The target is an antibiotic biosynthesis monooxygenase from Pseudomonas.

Target sequence: MSYEYRLVFEEPLGARQVMDKLRRSADFVQAAEQVVEFKDPGLGSSADYDLRLTFESDQALWMELLFRTAPLHQCLDRALQGHRFRCFEDGDSDDEVALEQVFALGRTSPISP

Starting binder sequence: GVEEMRFLASDPEREREWFYVRARGRAYRVIIRRKGDEVKALIREAIPGVFALAVLVKIRSESELERSVENVARANEEAARQ

Predicted complex (target, then binder):
């Protein structure tokens, strides 16, 4: 159903600051105190959201990604700019991945040169 | 204990299965992940509440899974009362 990640920030208030940036983004579909949801307007999915971030703590966000598209990646990159963070698949400290790897898997045919 | 457990979906390529689970009056989404010899359960509330933290635990049996969900549910119930 979804790809799940924990974003862990080095800055003491990094997660709070990123959530504040996301709430101010014109790209969000729905925002609440602890949750911001986005849809990629070009995707046209039937899901209620394509990407959701949930506040876990001042240094941690939980990310649910239903679809991996460039507009969603760009939305995240803008909010994360200037922050130092690590991304963990399923929140597993043994499974650190780069955010660009998270979004690369759904972009092109496997046979593409 | 666990009041209900319902299969939602699977992704064989990622070796993951999704379940809807109810425990102590709350709904949880549980993802069973297999990786090598390890089976882990990712437990989080289906709708974010007072305690929105996702919990990842290693499990070795269905009864260990059920106990882990019950423990998360109890902790969330306690957090909600504060």
């Amino acid at each position: 159903m979804s790809y799940e990640y924990r974003l862990v920030f080095e800055e003491p208030l990094g997660a709070r600051q990123v959530m504040d940036k996301l709430r101010r983004s014109a790209d969000f579909v729905q925002a609440a105190e602890q949750v911001v949801e986005f849809k990629d307007p070009g995707l046209g999915s039937s899901a209620d959201y394509d990407l959701r971030l949930t506040f876990e703590s001042d240094q941690a966000l939980w990310m649910e990604l239903l679809f991996r598209t460039a507009p969603l990646h760009q939305c995240l990159d803008r909010a994360l700019q200037g922050h130092r963070f690590r991304c963990f698949e399923d929140g597993d400290s043994d499974d650190e991945v780069a955010l660009e790897q998270v979004f690369a898997l759904g972009r092109t045919s496997p046979i593409s040169p | 204990g666990v009041e209900e457990m319902r299969f939602l979906a699977s992704d064989p390529e990622r070796e993951r299965e999704w379940f809807y689970v109810r425990a102590r009056g709350r709904a949880y989404r549980v993802i069973i992940r297999r990786k090598g010899d390890e089976v882990k359960a990712l437990i989080r509330e289906a709708i974010p509440g007072v305690f929105a933290l996702a919990v990842l635990v290693k499990i070795r049996s269905e009864s260990e899974l059920e106990r882990s969900v019950e423990n998360v549910a109890r902790a969330n119930e306690e957090a909600a009362r504060q």

All structures and binding outcomes here are computational predictions, and none comes from an experiment.

The first mutant changes the binder's Phe51 to Tyr, and the edit is predicted to be tolerated. Neither ring makes steady contact with the target from this loop, so the added hydroxyl appears to have little to act on. The starting design remains the baseline.

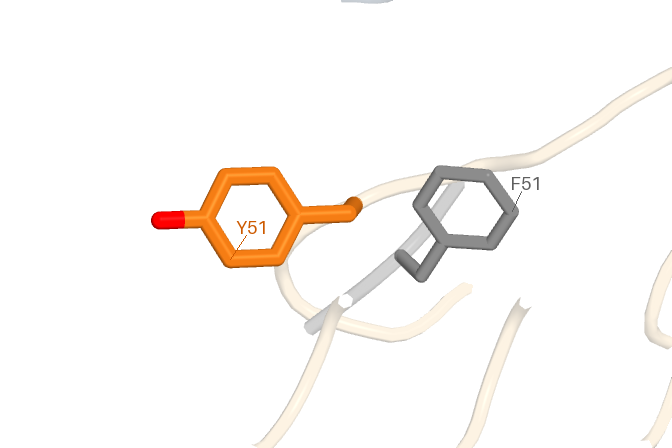
Phe51 to Tyr, with the old side chain in gray and the new in orange; target residues, blue in the close-ups, are too distant to appear here. In every panel, a dashed line is a polar contact in that particular model; some don't hold up in repeat predictions, and the text doesn't count them.

With binder Arg16 to Asn and Arg44 to Ser together, computed binding goes down sharply. In the baseline, Arg16 forms salt bridges with target Glu89 and Asp90, while Arg44 pairs with target Glu64 and rests against target Trp62, despite the like charge of target Arg52 nearby. The mutant cannot be placed reliably on the target. Losing positive charge against an acidic surface is a plausible cause, though the two edits cannot be separated.

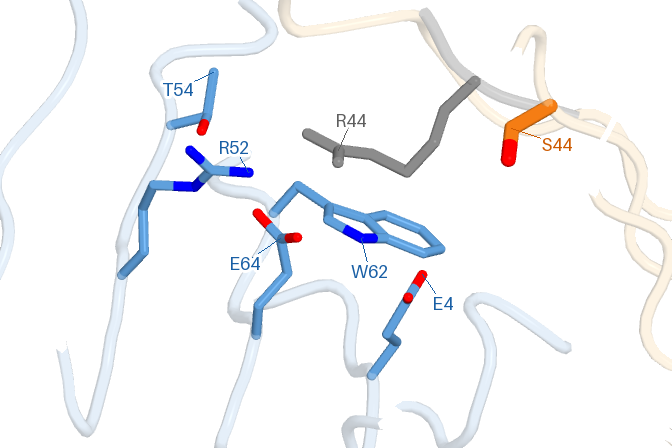
Arg44 to Ser, with target Glu4, Arg52, Thr54, Trp62 and Glu64.

Leu56 to Phe, in the binder's fifth strand, is predicted to be damaging. Leucine lies against target Asp92, and the ring reaches target Asp90 as well. The binder shifts, however, losing contacts with target Met1, Ser2 and Val35 while making others. The bulkier side chain may fit this acidic loop only by displacing the rest of the binder.

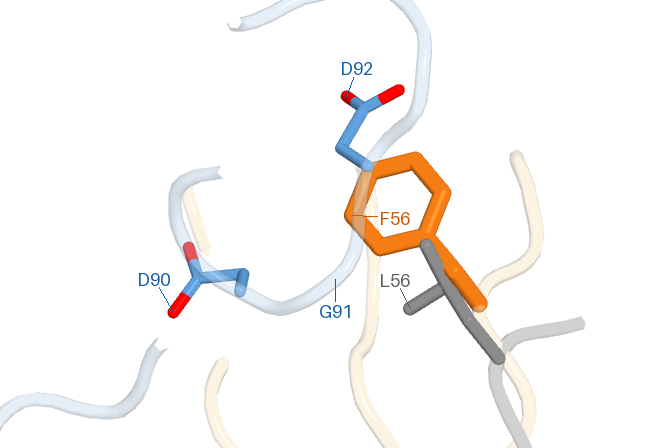
Leu56 to Phe, with target Asp90, Gly91 and Asp92.

Changing the binder's own Glu64 to Asp leaves computed binding about level. Neither residue engages the target from this helix position, and the edit keeps the charge.

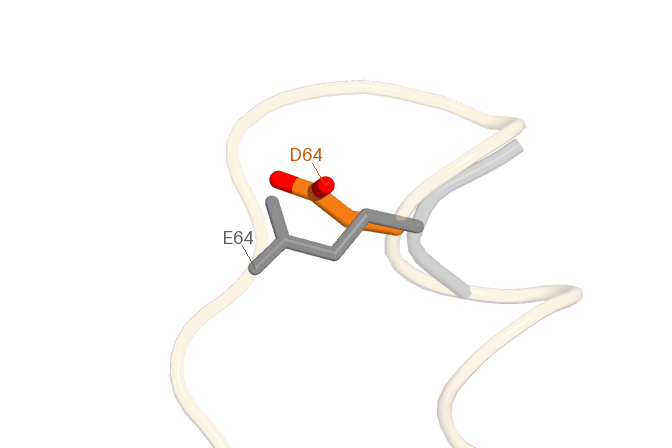
Binder Glu64 to Asp, with no target residue near enough to show.

Computed binding falls steeply when binder Leu42 becomes Arg. From the fourth strand, leucine sits against target Glu4, Trp62 and Asp90. Arginine keeps the tryptophan contact and forms salt bridges with both acids, but the binder moves, and its Ala9 and Ile31 lose target Met1 and Glu4, respectively. Charge pairing apparently cannot replace a snug nonpolar fit here.

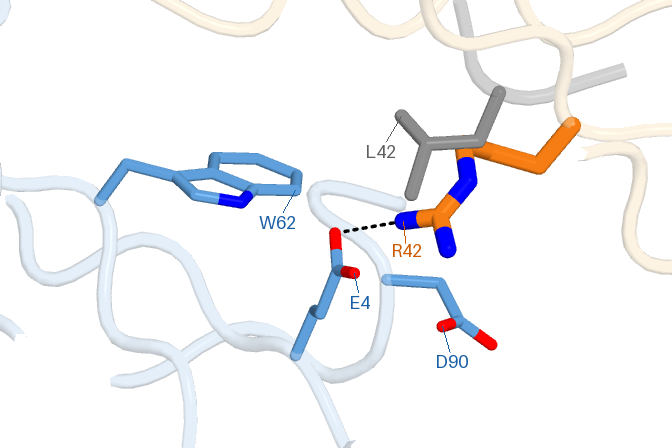
Leu42 to Arg, with target Glu4, Trp62 and Asp90.

Leu42 to Asn is predicted to be severely damaging too. Asparagine touches target Trp62 and hydrogen-bonds to the backbone of target Asp90, but does not reach target Glu4. Since a long charged residue and a short polar one both fare badly, this binder position probably needs a hydrophobic side chain.

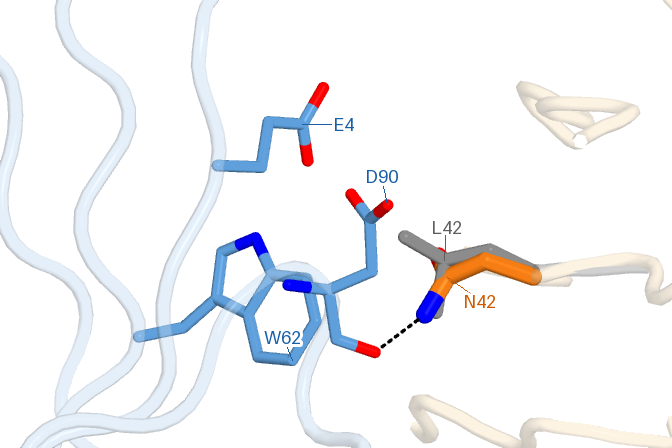
Leu42 to Asn, with target Glu4, Trp62 and Asp90.

Glu13 to Pro, in the loop after the binder's first strand, is predicted to be advantageous. Neither residue holds a contact with the target, but the pose changes. Binder Phe7 now meets target Pro113, binder Ser10 makes a backbone-to-backbone hydrogen bond with target Ile111, and binder Asp11 hydrogen-bonds to target Tyr3. Some earlier contacts with target Ser2, Arg6 and Val35 disappear. Proline may stiffen the turn and so present the first strand to the target's C-terminal tail; removing a negative charge could also help. This mutant becomes the baseline.

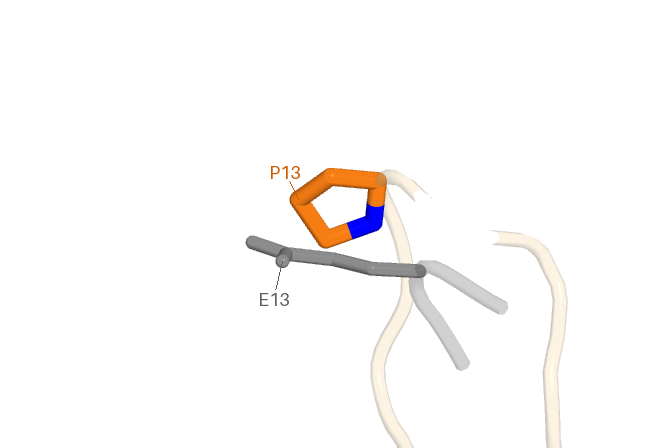
Glu13 to Pro, with no target residue within drawing distance.

Combining binder Phe7 to Tyr with Asp11 to Tyr sends computed binding far down. Phe7 lay against target Pro113, and Asp11 hydrogen-bonded to target Tyr3 and Thr108; neither tyrosine finds a lasting partner. The binder shifts, and its Ser10 and Pro12 let go of target Ile111. Either edit could be what detaches this strand from the tail.

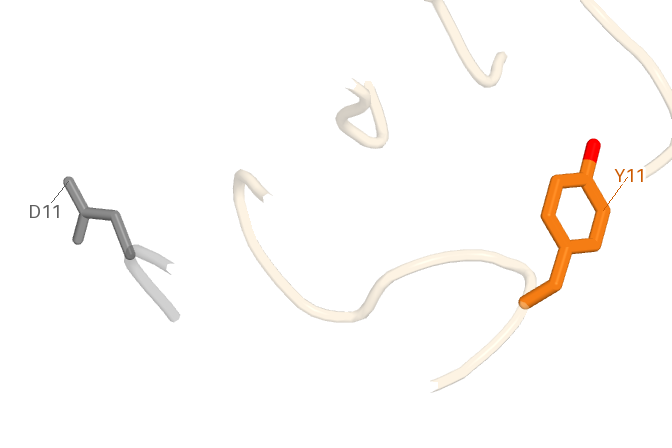
Asp11 to Tyr, with the old binder superimposed on the new pose and no target residue close enough to show.

The binder pair Arg33 to Lys and Leu42 to Met is predicted to be tolerated. Lysine preserves arginine's salt bridges with target Asp90, Asp92 and Asp95. Methionine keeps leucine's contacts with target Trp62 and Asp90, though not Glu4, which supports the idea that position 42 chiefly needs nonpolar bulk. Neither edit is carried forward.

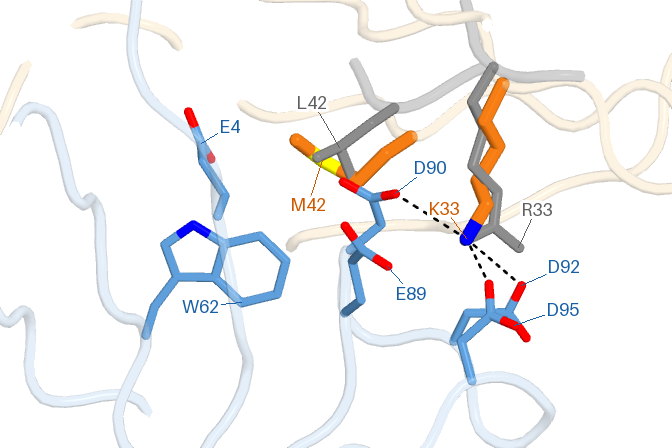
Arg33 to Lys and Leu42 to Met, with target Glu4, Trp62, Glu89, Asp90, Asp92 and Asp95.

For Lys40 to Tyr, in the binder's fourth strand, computed binding goes down. Lysine lies along target Asp92 and forms salt bridges with it and target Asp94, whereas tyrosine makes no stable contact. This part of the acidic loop seems to need a flexible, positively charged partner.

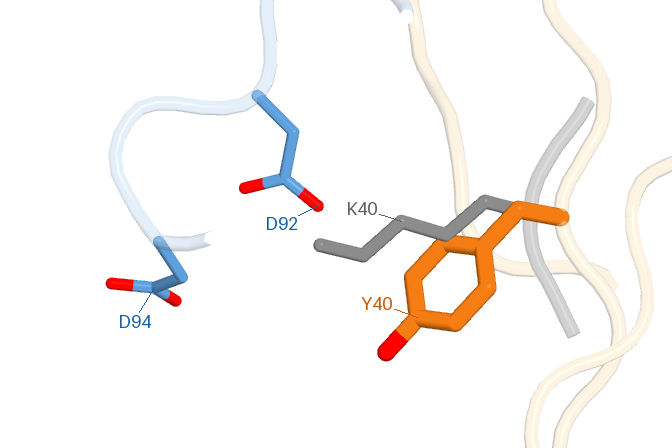
Lys40 to Tyr, with target Asp92 and Asp94.

Binder Trp18 to Gln together with Leu53 to Pro is predicted to be highly damaging. Tryptophan covers target Met1, Tyr3 and Pro110 and hydrogen-bonds to the backbone of target Ser2, while glutamine only grazes Met1. Proline gives up leucine's faint contact with target Glu56. Binder Phe7, Leu8 and Ser10 also lose their hold on the target's termini. The missing ring could be responsible, but so could a loop distorted by proline.

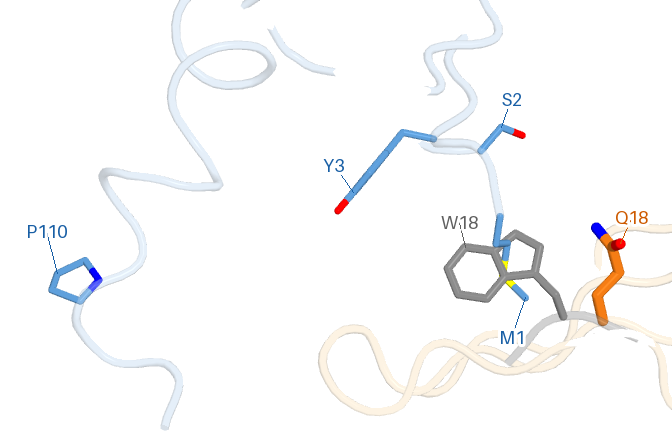
Trp18 to Gln, with target Met1, Ser2, Tyr3 and Pro110.

Binder Trp18 to Leu with Arg33 to Trp leaves computed binding roughly unchanged. Leucine only brushes target Met1, and the new tryptophan rests on target Asp90 without arginine's salt bridges. In a shifted pose, binder Phe7, Leu8 and Ser10 again lose their contacts, while binder Asp11 and Ile31 reach target Met1 and binder Arg14 bonds to the backbone of target Ser2. These gains may compensate, but the contacts do not fully explain the result. Neither Trp18 nor Arg33 appears indispensable, and the baseline stays.

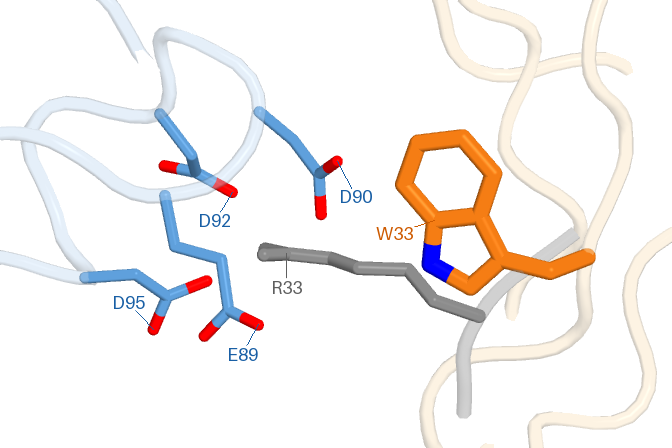
Arg33 to Trp, with target Glu89, Asp90, Asp92 and Asp95.

Phe7 to Ser alone brings a large drop in computed binding. Serine cannot reproduce the ring's contact with target Pro113. The binder moves, and its Leu8, Ser10 and Asp11 part from target Met1, Ile111 and Tyr3, respectively. Phenylalanine probably helps seat the first strand, through aromatic packing against proline or by supporting the binder's own fold.

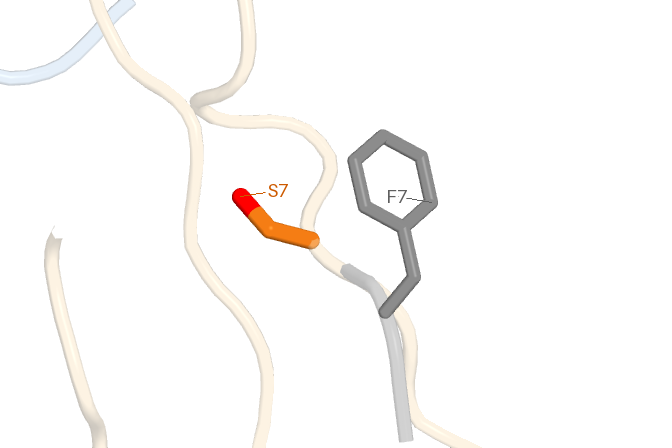
Phe7 to Ser, with the old binder overlaid on the new pose and no target residue in range.

A mutant carrying binder Phe7 to Ala and Arg29 to Pro is also predicted to be very damaging. Alanine misses target Pro113, and the same first-strand contacts vanish as the pose changes. Arg29 has only a marginal contact with target Ser2 in the baseline, and proline has none. Losing the ring could suffice, as the serine mutant suggests, but proline may also disrupt the binder's third strand.

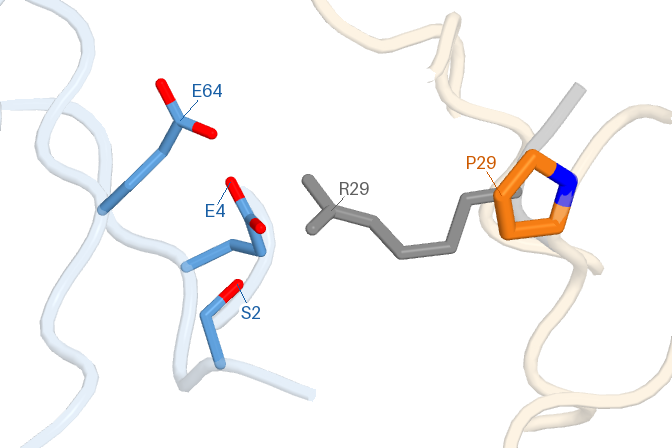
Arg29 to Pro, with target Ser2, Glu4 and Glu64.

Phe51 to Tyr, now made on the Pro13 baseline, is predicted to be tolerated. In this pose the binder's phenylalanine touches target Thr54. Tyrosine keeps that contact, adds target Trp62 and hydrogen-bonds to target Glu56. These additions bring no clear gain, perhaps because burying polar groups costs about what the bond returns, and the edit is not kept.

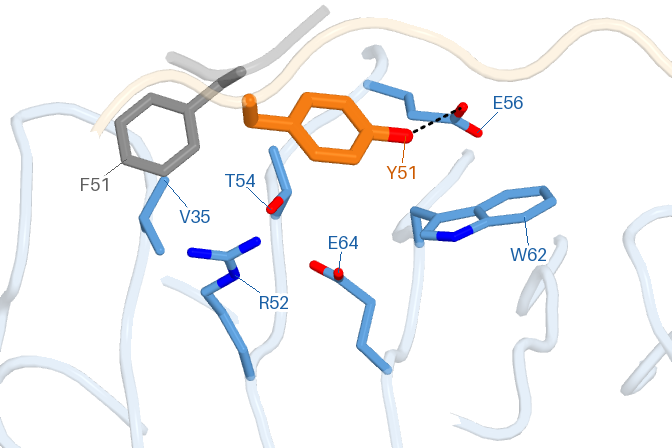
Phe51 to Tyr, with target Val35, Arg52, Thr54, Glu56, Trp62 and Glu64.

Computed binding goes down a long way with binder Arg29 to Glu and Phe51 to Met. Methionine retains target Thr54 and adds target Arg52 and Glu64, while glutamate loses arginine's light touch on target Ser2. The pose shifts, and binder Phe7, Leu8 and Ser10 disengage. In the starting design Arg29 paired with target Glu4 and Glu64, so repulsion from those acids is plausible, although neither edit is tested alone.

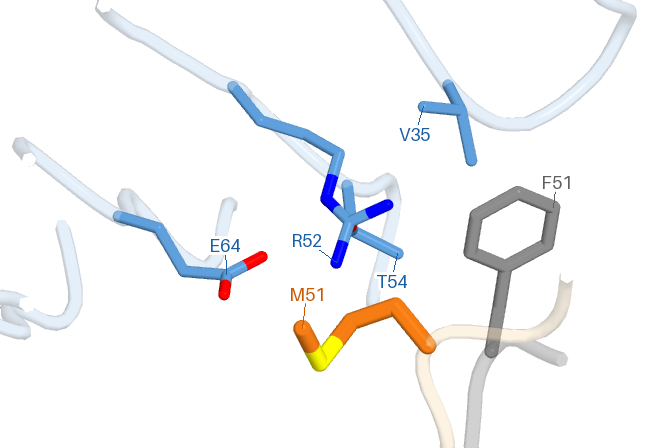
Phe51 to Met, with target Val35, Arg52, Thr54 and Glu64.

Leu56 to Asn is predicted to be damaging. Asparagine still touches target Asp92 and adds a hydrogen bond to the backbone of target Asp90, but binder Arg33 no longer packs against target Asp92, and binder Pro12 leaves target Ile111. Taken with the phenylalanine mutant, this suggests that position 56 suits a medium-sized aliphatic residue.

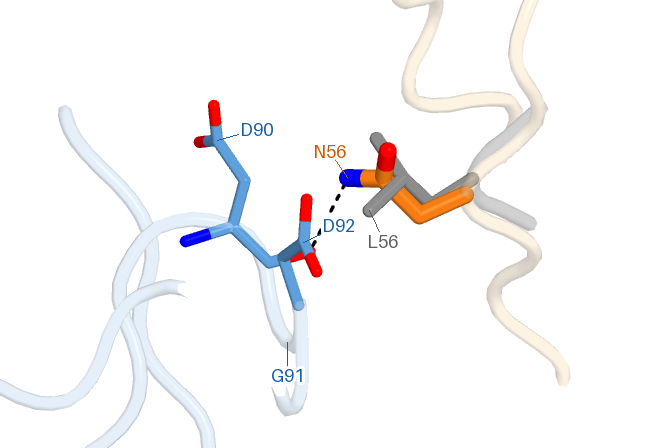
Leu56 to Asn, with target Asp90, Gly91 and Asp92.

With binder Phe51 to Tyr and Ala54 to Pro, computed binding goes up. Tyrosine keeps target Thr54 and adds target Val35, and proline lies against target Trp62, as alanine did. Between them, binder Leu53 gains target Thr54 and Trp62. The improvement comes despite binder Glu38 approaching the like-charged target Asp94. Since Tyr51 alone is neutral on this baseline, the gain seems to need Pro54, by itself or with the tyrosine, perhaps because it holds the loop in a shape that fits. Both edits are kept.

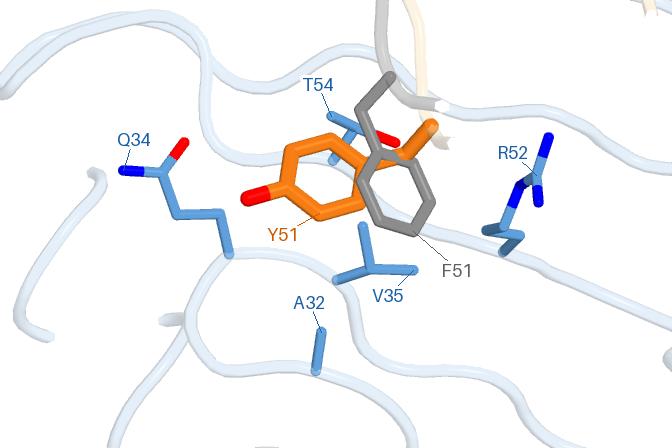
Phe51 to Tyr, with target Ala32, Gln34, Val35, Arg52 and Thr54.

This mutant is the best design overall, carrying Glu13 to Pro, Phe51 to Tyr and Ala54 to Pro. Its predicted binding is far better than the starting design's, and its interface is modelled with confidence.

Final binder sequence: GVEEMRFLASDPPREREWFYVRARGRAYRVIIRRKGDEVKALIREAIPGVYALPVLVKIRSESELERSVENVARANEEAARQ

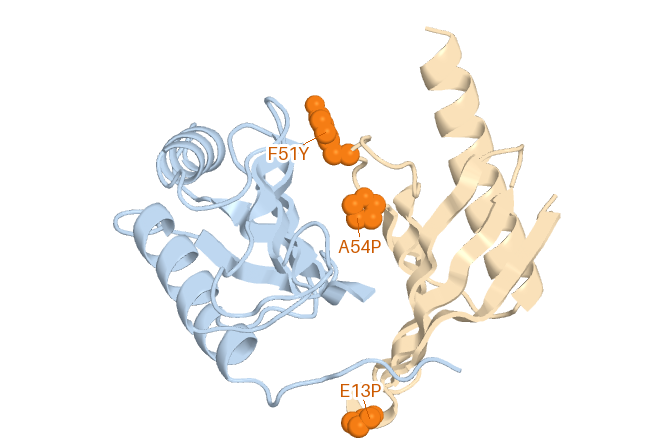
The final complex, with the target in pale blue, the binder in pale orange and the side chains that differ from the start as orange spheres.

The predictions favor a binder that combines nonpolar packing with positive charge. Against the target's strands around Thr54 and Trp62, they favor leucine or methionine at binder position 42 and a loop bearing Tyr51, Leu53 and Pro54. At the target's termini, they favor Phe7 against target Pro113 and a first strand bonded to the backbone of target Ile111, helped by Pro13 in the following turn. Binder Trp18 covers much of this area, though leucine is tolerated there alongside Trp33.

Facing the target's acidic stretch from Glu89 to Asp95, the predictions favor Lys40 and Leu56 on the binder, with more freedom at position 33. Binder Arg16, paired with target Glu89 and Asp90, and Arg44, paired with target Glu4 and Glu64, are best retained, although they are only tested together.

The predictions argue against polar or charged residues at binder position 42, a larger or polar residue at 56, and replacing Phe7 or Lys40. Proline or glutamate at 29, proline at 53 and tyrosine at 11 are suspect, but appear only in double mutants. Extra hydrogen bonds or salt bridges at an edited site do not by themselves raise computed binding, and both improvements involve a proline in a binder loop that lets nearby residues, in the models, make new contacts with the target.